Substitutions in a minibinder against endoribonuclease YbeY

An arginine near the start of the target chain stands on an exposed strand, offering a binder both a positive charge and a long side chain to lean against. The target is endoribonuclease YbeY from Nitratidesulfovibrio vulgaris, and its partner is an 87-residue minibinder. All structures and outcomes here are predicted by computation, and none is measured.

Target sequence: MSRLLVDDPCRAAWRLPIALRDISGVFAAMQCATGLEGFEVELTIADDALIAMINEEQLGCIGPTNILSFPAYGAPPDYPADGMECGTGQDAHTSLPLLGSLVLSVDTLRREAFLYGQPVQEHCLRLLAHGLGHIAGYDHGAEMEAFEEAAREAALATRTAR

Starting binder: SDLDDMFVIVIQRDENGNIAKIEIYLMDKNDNLLREVIIDRSGITDEDVKEISEFLDELIRKYGGKKSGKEKFEKLKEKALEVAKRR

Computed backbone of the complex, before any changes:
Amino acid sequence: MSRLLVDDPCRAAWRLPIALRDISGVFAAMQCATGLEGFEVELTIADDALIAMINEEQLGCIGPTNILSFPAYGAPPDYPADGMECGTGQDAHTSLPLLGSLVLSVDTLRREAFLYGQPVQEHCLRLLAHGLGHIAGYDHGAEMEAFEEAAREAALATRTAR
Amino acid sequence: SDLDDMFVIVIQRDENGNIAKIEIYLMDKNDNLLREVIIDRSGITDEDVKEISEFLDELIRKYGGKKSGKEKFEKLKEKALEVAKRR
């Protein structure tokens, strides 16, 4: 059993290419395909202003970005390689099954989809799969690429089956 | 099975960043909506949402397969309405 918490502090969720209700099915499919059932994911829907503020405050980076990932079991970029072991929570002291937090900018998502000539829905799923990989403990490399492909394929299947 | 059900908590906010609405859903593995409760009132705090979320964690941990997702949802709904009533 999984849990999704969605926050929309900028009231930007209406601009997503996927209804909030359908995002739960996307995460359920991605987590099932990658062996992450039972984890909680927190998702914040943001505009460029909010994500730029978070990017600067938390990472010291200037400007907006497409998605930020904050794993529950480590600070980026010192993300533990075996974060998958945390299915039981934090070393049996708690039973909170939080995997991590994602912040998605609708502005950057839509701008990138336009610039890259990609359907905005497909780009959204790609970003969510990428973010999920980071909070699951993967870094950029072959394992992350395999994770992203599995998650993205499962997410796309939820859209074509409907 | 009911054990594959998913709980979804959605926080919607007003222009000042205050919580204006909380939506809680129970979805099955096929993305069908099984249950919902919508709490549309002001005064609910982020700490109240944390309390609801921690109660859900407790329901999942304590009861696992002993109670269906629908039974857990009814308990969560009672808790969420109780929290909202304080306001």
């Amino acid at each position: 059993m999984s849990r999704l918490l969605v926050d929309d502090p900028c009231r930007a969720a209406w601009r997503l290419p996927i209804a909030l209700r359908d995002i739960s099915g996307v995460f359920a499919a991605m987590q099932c395909a990658t062996g992450l059932e039972g984890f909680e994911v927190e998702l914040t829907i943001a505009d460029d202003a909010l994500i730029a503020m978070i990017n600067e405050e938390q990472l010291g980076c200037i400007g907006p970005t497409n998605i930020l990932s904050f794993p529950a079991y480590g600070a980026p970029p010192d993300y533990p390689a075996d974060g998958m072991e945390c299915g039981t929570g934090q070393d049996a002291h708690t039973s909170l099954p939080l995997l991590g937090s994602l912040v998605l900018s609708v502005d950057t998502l839509r701008r990138e989809a336009f610039l890259y000539g990609q359907p905005v829905q497909e780009h959204c799923l790609r970003l969510l799969a990428h973010g999920l990989g980071h909070i699951a403990g993967y870094d950029h490399g072959a394992e992350m690429e395999a994770f992203e492909e599995a998650a993205r394929e499962a997410a796309l299947a939820t859209r074509t089956a409907r | 099975s009911d054990l594959d059900d998913m709980f979804v908590i959605v926080i919607q906010r007003d222009e000042n960043g205050n919580i204006a609405k909380i939506e809680i859903y129970l979805m099955d593995k096929n993305d069908n909506l099984l249950r919902e409760v919508i709490i549309d009132r002001s005064g609910i705090t982020d700490e109240d949402v944390k309390e609801i979320s921690e109660f859900l964690d407790e329901l999942i941990r304590k009861y696992g397969g002993k109670k269906s997702g629908k039974e857990k949802f009814e308990k969560l709904k009672e808790k969420a309405l109780e929290v909202a009533k304080r306001r």

The binder's first strand pairs with the target strand that carries this arginine, R3, and the binder's first helix lies against R3 as well. Each variant is made from the best design so far, the incumbent, and compared with it.

The first variant changes I to V at position 9 and R to K at position 61. Binder I9 makes backbone hydrogen bonds with target L4 and V6 and rests on L5, while binder R61, in the first helix, touches target S95. The predicted effect is negative, and no reliable bound arrangement emerges. Both side chains become shorter and may lose packing, but their effects cannot be separated.

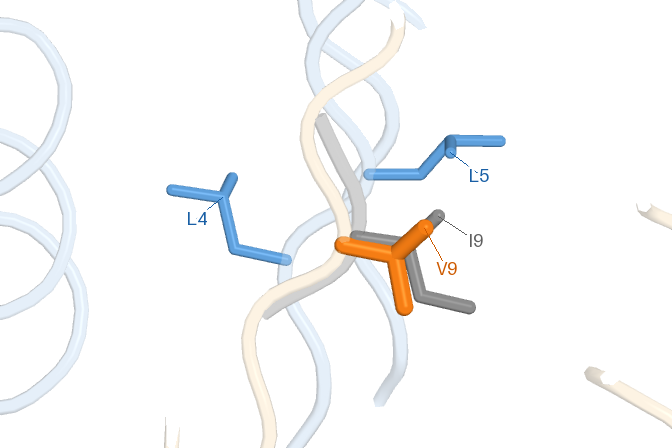
I to V at position 9 beside target L4 and L5, with the old side chain gray, the new one orange and target residues blue. Dashes in these pictures mark polar contacts in a single prediction; the text counts only contacts that most of the models share.

Next comes M to Y at position 6. This first-strand methionine sits between target S2, R3 and L4 on the strand and S24 and A28 on a helix. The variant scores far below the incumbent and cannot be placed with confidence. Tyrosine's long, rigid side chain probably fits poorly in a space that flexible methionine can adapt to.

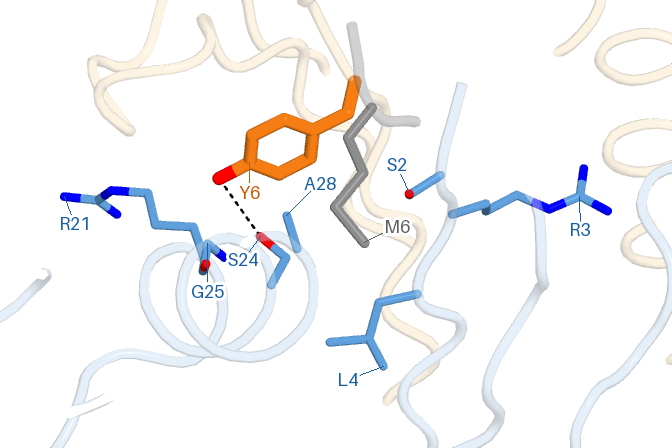
M to Y at position 6, with target S2, R3, L4, S24 and A28.

M to Y at position 6 is then paired with D to F at position 57. Binder D57, in the first helix, forms a salt bridge with target R3 but lies near the like charge of target E40. Predicted affinity is lower, and the placement is uncertain. The drop is milder than with tyrosine alone, which hints that phenylalanine at 57 offsets some of the cost.

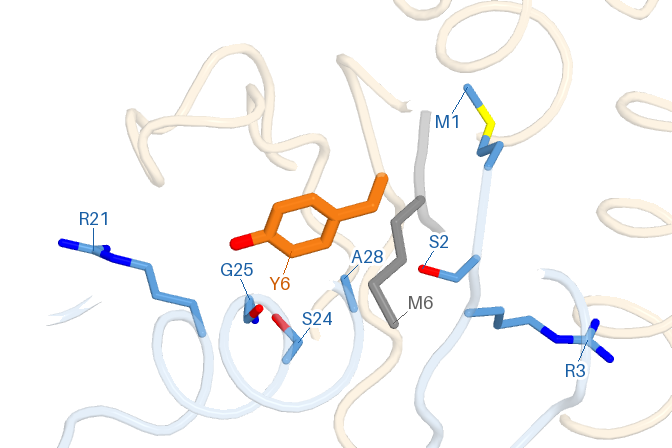
M to Y at position 6, with target M1, S2, R3, S24 and A28.

Another variant combines V to A at position 10 with R to W at position 61. The old residues touch target V6 and S95, respectively. The modelled interface deteriorates, leaving no dependable view of the contacts. Alanine may leave a gap along the paired strands, though neither substitution is tested alone.

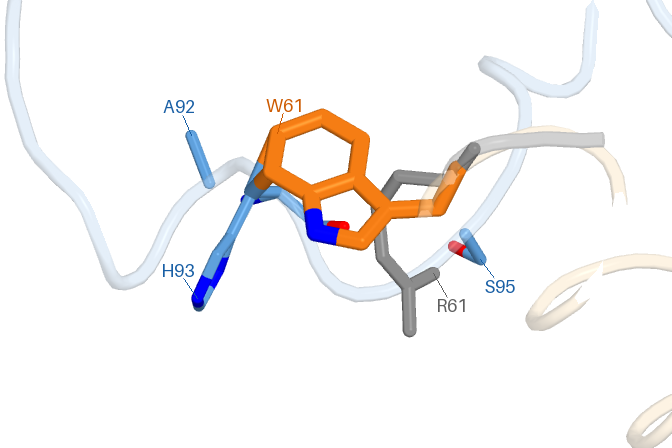
R to W at position 61, near target A92, H93 and S95.

R to E at position 13 alters a first-strand residue that forms a salt bridge with target D7 and lies against P9. The predicted effect is strongly negative, with no convincing complex. The likely cause is charge reversal, since glutamate would face an aspartate and turn attraction into repulsion.

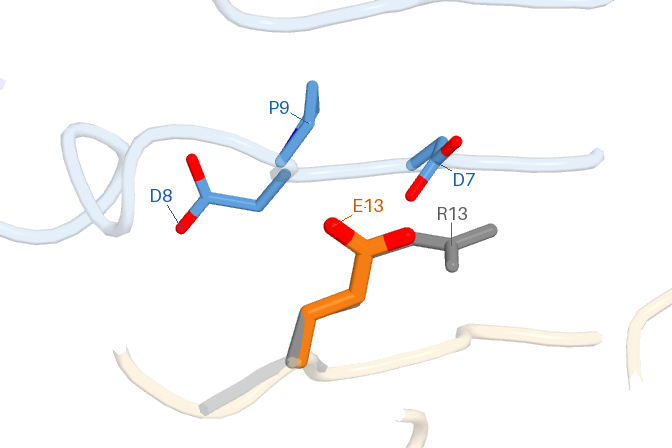
R to E at position 13, overlaid on the earlier design's pose, with target D7, D8 and P9.

The next pair is D to E at position 57 and K to E at position 72. Binder D57 pairs with target R3, and binder K72, in the second helix, touches target M1. This variant scores below the incumbent, and its position on the target is unresolved. Added negative charge may be unwelcome near an already acidic surface, but no contacts confirm that.

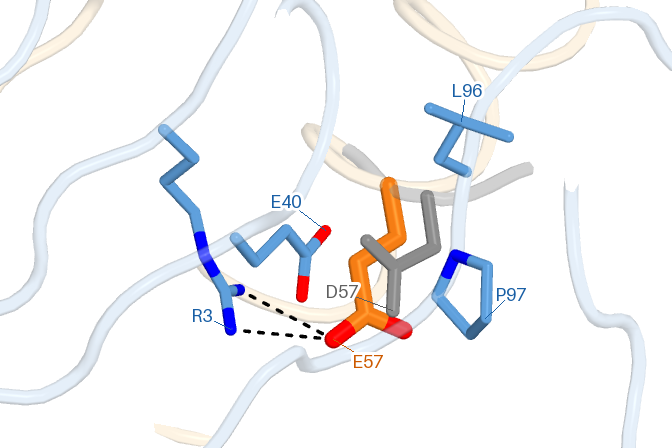
D to E at position 57, with target R3, E40, L96 and P97.

N to L at position 30 comes with R to Y at position 61. The backbone of binder N30, in a loop, hydrogen-bonds to target R162, while binder R61 meets target S95. Predicted affinity is lower. Without a trustworthy model the cause stays open, although asparagine can adopt loop conformations that leucine tolerates poorly.

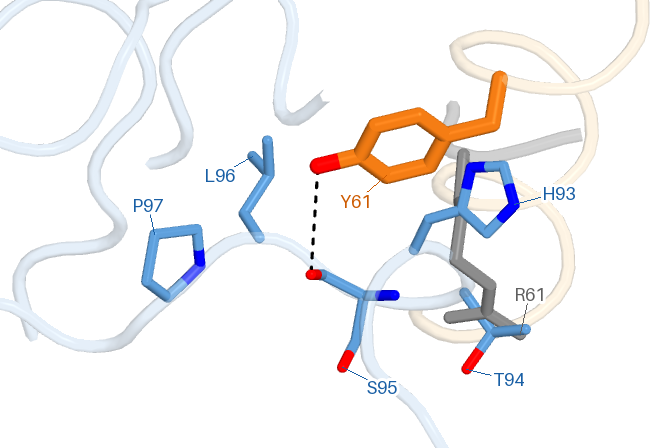
R to Y at position 61, beside the target loop from H93 to P97.

Still on the starting design, a variant changes D to I at position 5 and K to M at position 72. Binder D5, in a loop, only grazes target M1 and S2, and binder K72 rests on M1. The predicted effect is about neutral, so neither substitution is kept. Both new side chains contact target M1, and binder R13 adds packing against target D7. Extra nonpolar surface around M1 seems to bring little, perhaps because chain ends tend to be mobile.

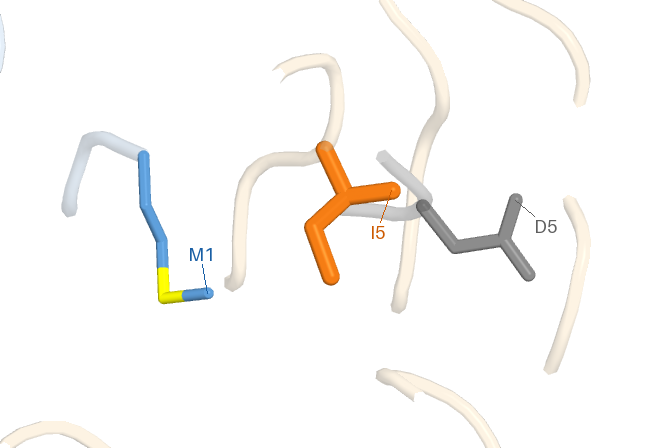
D to I at position 5, next to target M1.

M to Y at position 6 now accompanies I to E at position 60. Binder M6 lies between the target's strand and helix, and binder I60, in the first helix, touches target M1. The modelled interface deteriorates sharply, and no credible arrangement is found. Tyrosine alone already gives a large loss, so the glutamate's share is unknown.

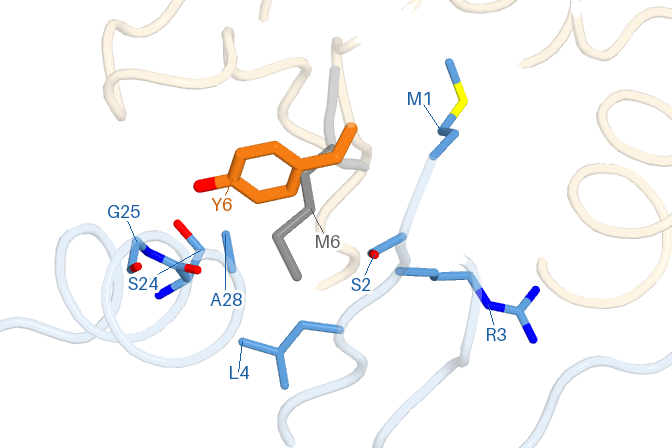
M to Y at position 6, overlaid on the earlier design's pose, with target S2, R3, L4, S24 and A28.

S to R at position 53 replaces a first-helix serine that hydrogen-bonds to target R3 through both backbone and side chain. Predicted affinity is much higher, and this variant becomes the incumbent. Binder R53 lies across target L5 and forms salt bridges with E40 and E42. Arginine probably succeeds through reach as well as charge: its nonpolar stem covers the leucine while its tip meets acids too distant for serine.

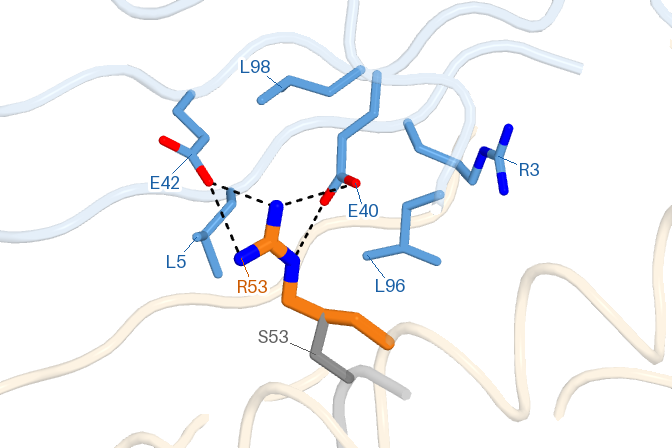
S to R at position 53, with target R3, L5, E40 and E42.

On this background come M to P at position 6 and R to D at position 53. The methionine packs between the target's strand and helix, and the arginine pairs with target E40 and E42. The variant scores far below the incumbent and has no reliable placement. Either substitution could be responsible, since proline tends to distort a strand and aspartate would face an acidic patch.

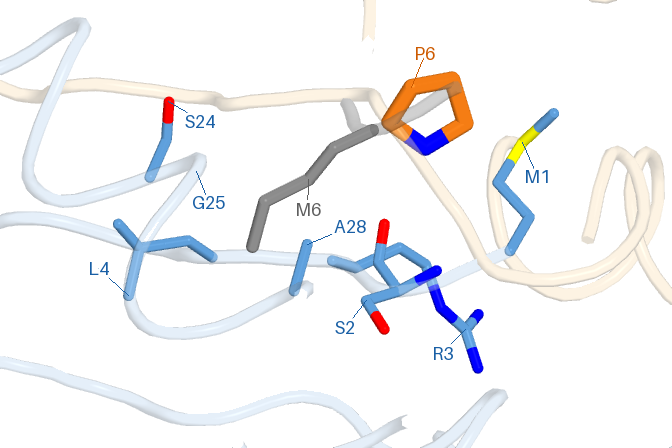
M to P at position 6, overlaid on the earlier design's pose, with target S2, R3, L4, S24 and A28.

D to G at position 31 is combined with R to W at position 61. Binder D31, in a loop, forms a salt bridge with target R162 and hydrogen-bonds to the backbone of G25, but sits near negatively charged D22. Binder R61 now only brushes target H93 and S95. The modelled interface improves greatly, and both substitutions are carried forward.

Binder G31 makes only glancing contact with the target helix, while W61 settles against target H93, T94 and S95. Elsewhere, binder D5 gains a backbone hydrogen bond with target S2, binder M6 trades target L4 and S24 for F27, and binder D4 approaches the like charge of target E37. Relief of repulsion at D22, a freer loop and the broad tryptophan ring may all contribute. W61 also appears in the lower-scoring variant with alanine at 10, so it is no guarantee of a gain.

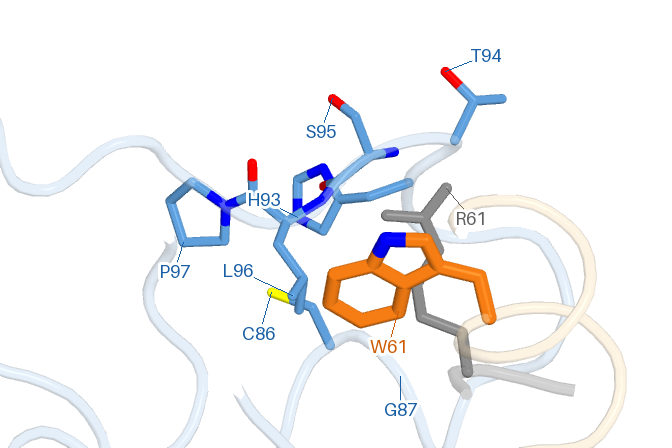
R to W at position 61, with target H93, T94, S95, L96 and P97.

M to Q at position 6 changes a side chain that now touches target S2, R3, F27, A28 and Q31. The predicted effect is negative. Glutamine hydrogen-bonds to target S2, Q31 and the backbone of A28, but no longer packs against F27. Those bonds probably fail to repay the cost of stripping water from an amide and losing nonpolar contact.

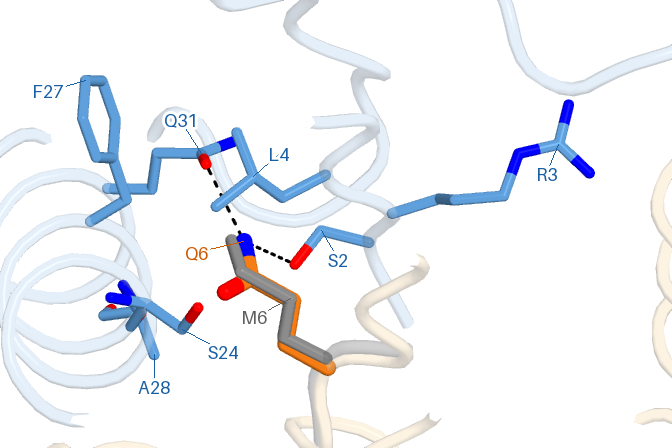
M to Q at position 6, with target S2, R3, F27, A28 and Q31.

The following variant changes D to W at position 57 and K to I at position 72. Binder D57 holds its salt bridge with target R3 and touches S95, whereas binder K72 now has no persistent contact. It scores above the incumbent and takes its place. W57 spreads over target R3, S95, L96 and P97, and I72 meets target M1. Among other shifts, binder M6 regains target L4, and binder I60 moves from target L96 to R3. Replacing an acid close to target E40 with nonpolar surface may outweigh the lost salt bridge, but the gain belongs to the pair.

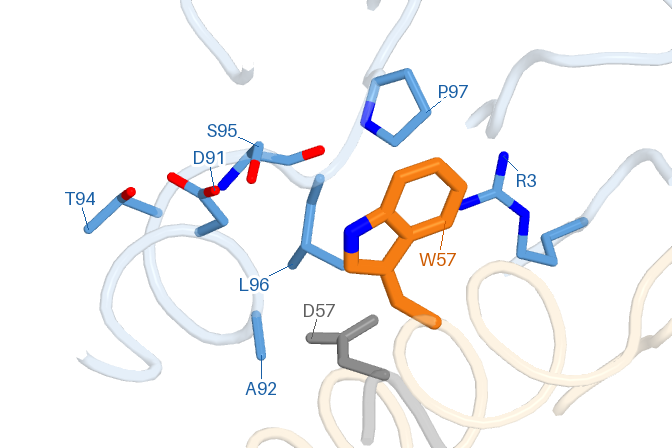
D to W at position 57, with target R3, S95, L96 and P97.

E to K at position 58 reverses the charge of a first-helix residue resting on target A92. Predicted affinity is essentially unchanged, and the incumbent stays. The lysine finds no lasting partner, and binder W57 loses touch with target S95. These peripheral contacts appear to count for little.

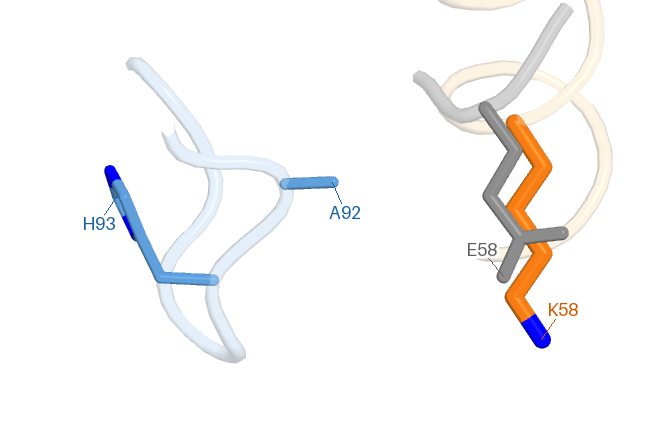
E to K at position 58, near target A92 and H93.

F to Y at position 7 is tried with W to L at position 57. Binder F7 touches target M1 and makes backbone hydrogen bonds with S2 and L4, while W57 covers target R3 and the loop from S95 to P97. The variant scores about level with the incumbent and is not adopted. Y7 keeps the phenylalanine's contacts, L57 retains only target R3, and binder L3 picks up target T94. Unless the changes offset each other, nonpolar contact with R3 may matter more at 57 than covering the loop.

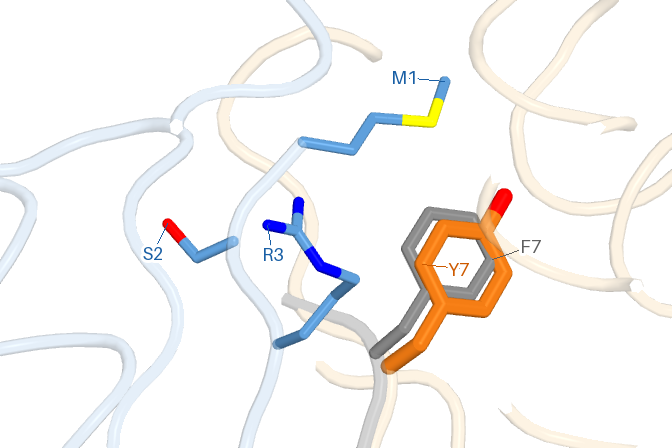
F to Y at position 7, with target M1, S2 and R3.

M to H at position 6 is paired with K to R at position 67. Binder M6 contacts target S2, R3, L4, F27, A28 and Q31, and binder K67, in a loop, scarcely reaches target M1. The predicted effect is roughly neutral, leaving the incumbent in place. H6 hydrogen-bonds to target S2 and the backbone of S24 while packing against S2, R3, F27 and A28. Binder R67 stays marginal, and W57 loses target S95. Histidine may be tolerated because it is smaller than tyrosine and, unlike glutamine, keeps contact with F27.

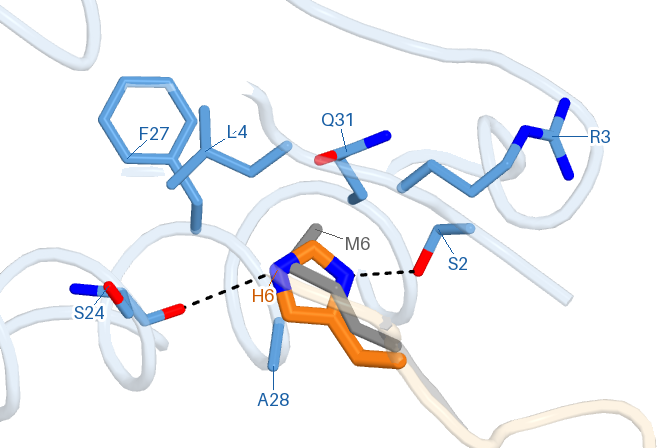
M to H at position 6, with target S2, R3, S24, F27 and A28.

The best design overall carries S to R at position 53, D to G at position 31, R to W at position 61, D to W at position 57 and K to I at position 72. It scores far above the start, and its interface is predicted with confidence, although W61 is not among its steady contacts.

Its sequence is: SDLDDMFVIVIQRDENGNIAKIEIYLMDKNGNLLREVIIDRSGITDEDVKEIREFLWELIWKYGGKKSGKEIFEKLKEKALEVAKRR

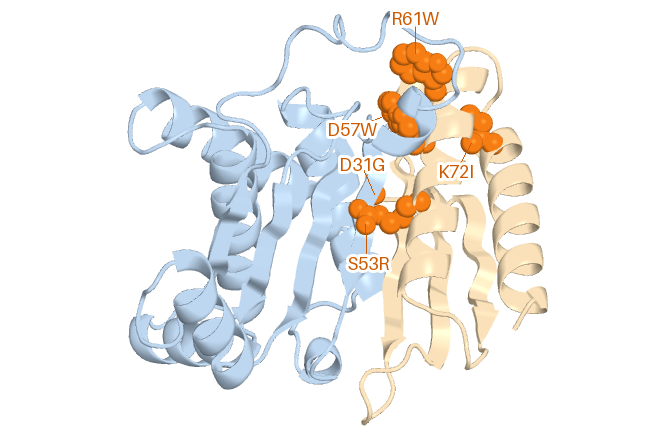
The whole final complex, with the target pale blue, the binder pale orange and the side chains that differ from the start as orange spheres.

The predictions favor a binder whose first strand pairs with the target's through backbone hydrogen bonds at binder positions 7, 9 and 11, backed by nonpolar side chains. Position 6 suits methionine, or apparently histidine, reaching target F27 and A28. The clearest charge preferences are arginine at 13, facing target D7, and arginine at 53, facing target E40 and E42. A nonpolar residue at 57 against target R3 also looks favorable, as do glycine at 31, tryptophan at 61 and isoleucine at 72, though the evidence for these comes from paired substitutions.

The predictions disfavor tyrosine or glutamine at binder position 6 and glutamate at 13. With less certainty, they also argue against proline at 6, an acid at 53 and smaller side chains at 9 and 10.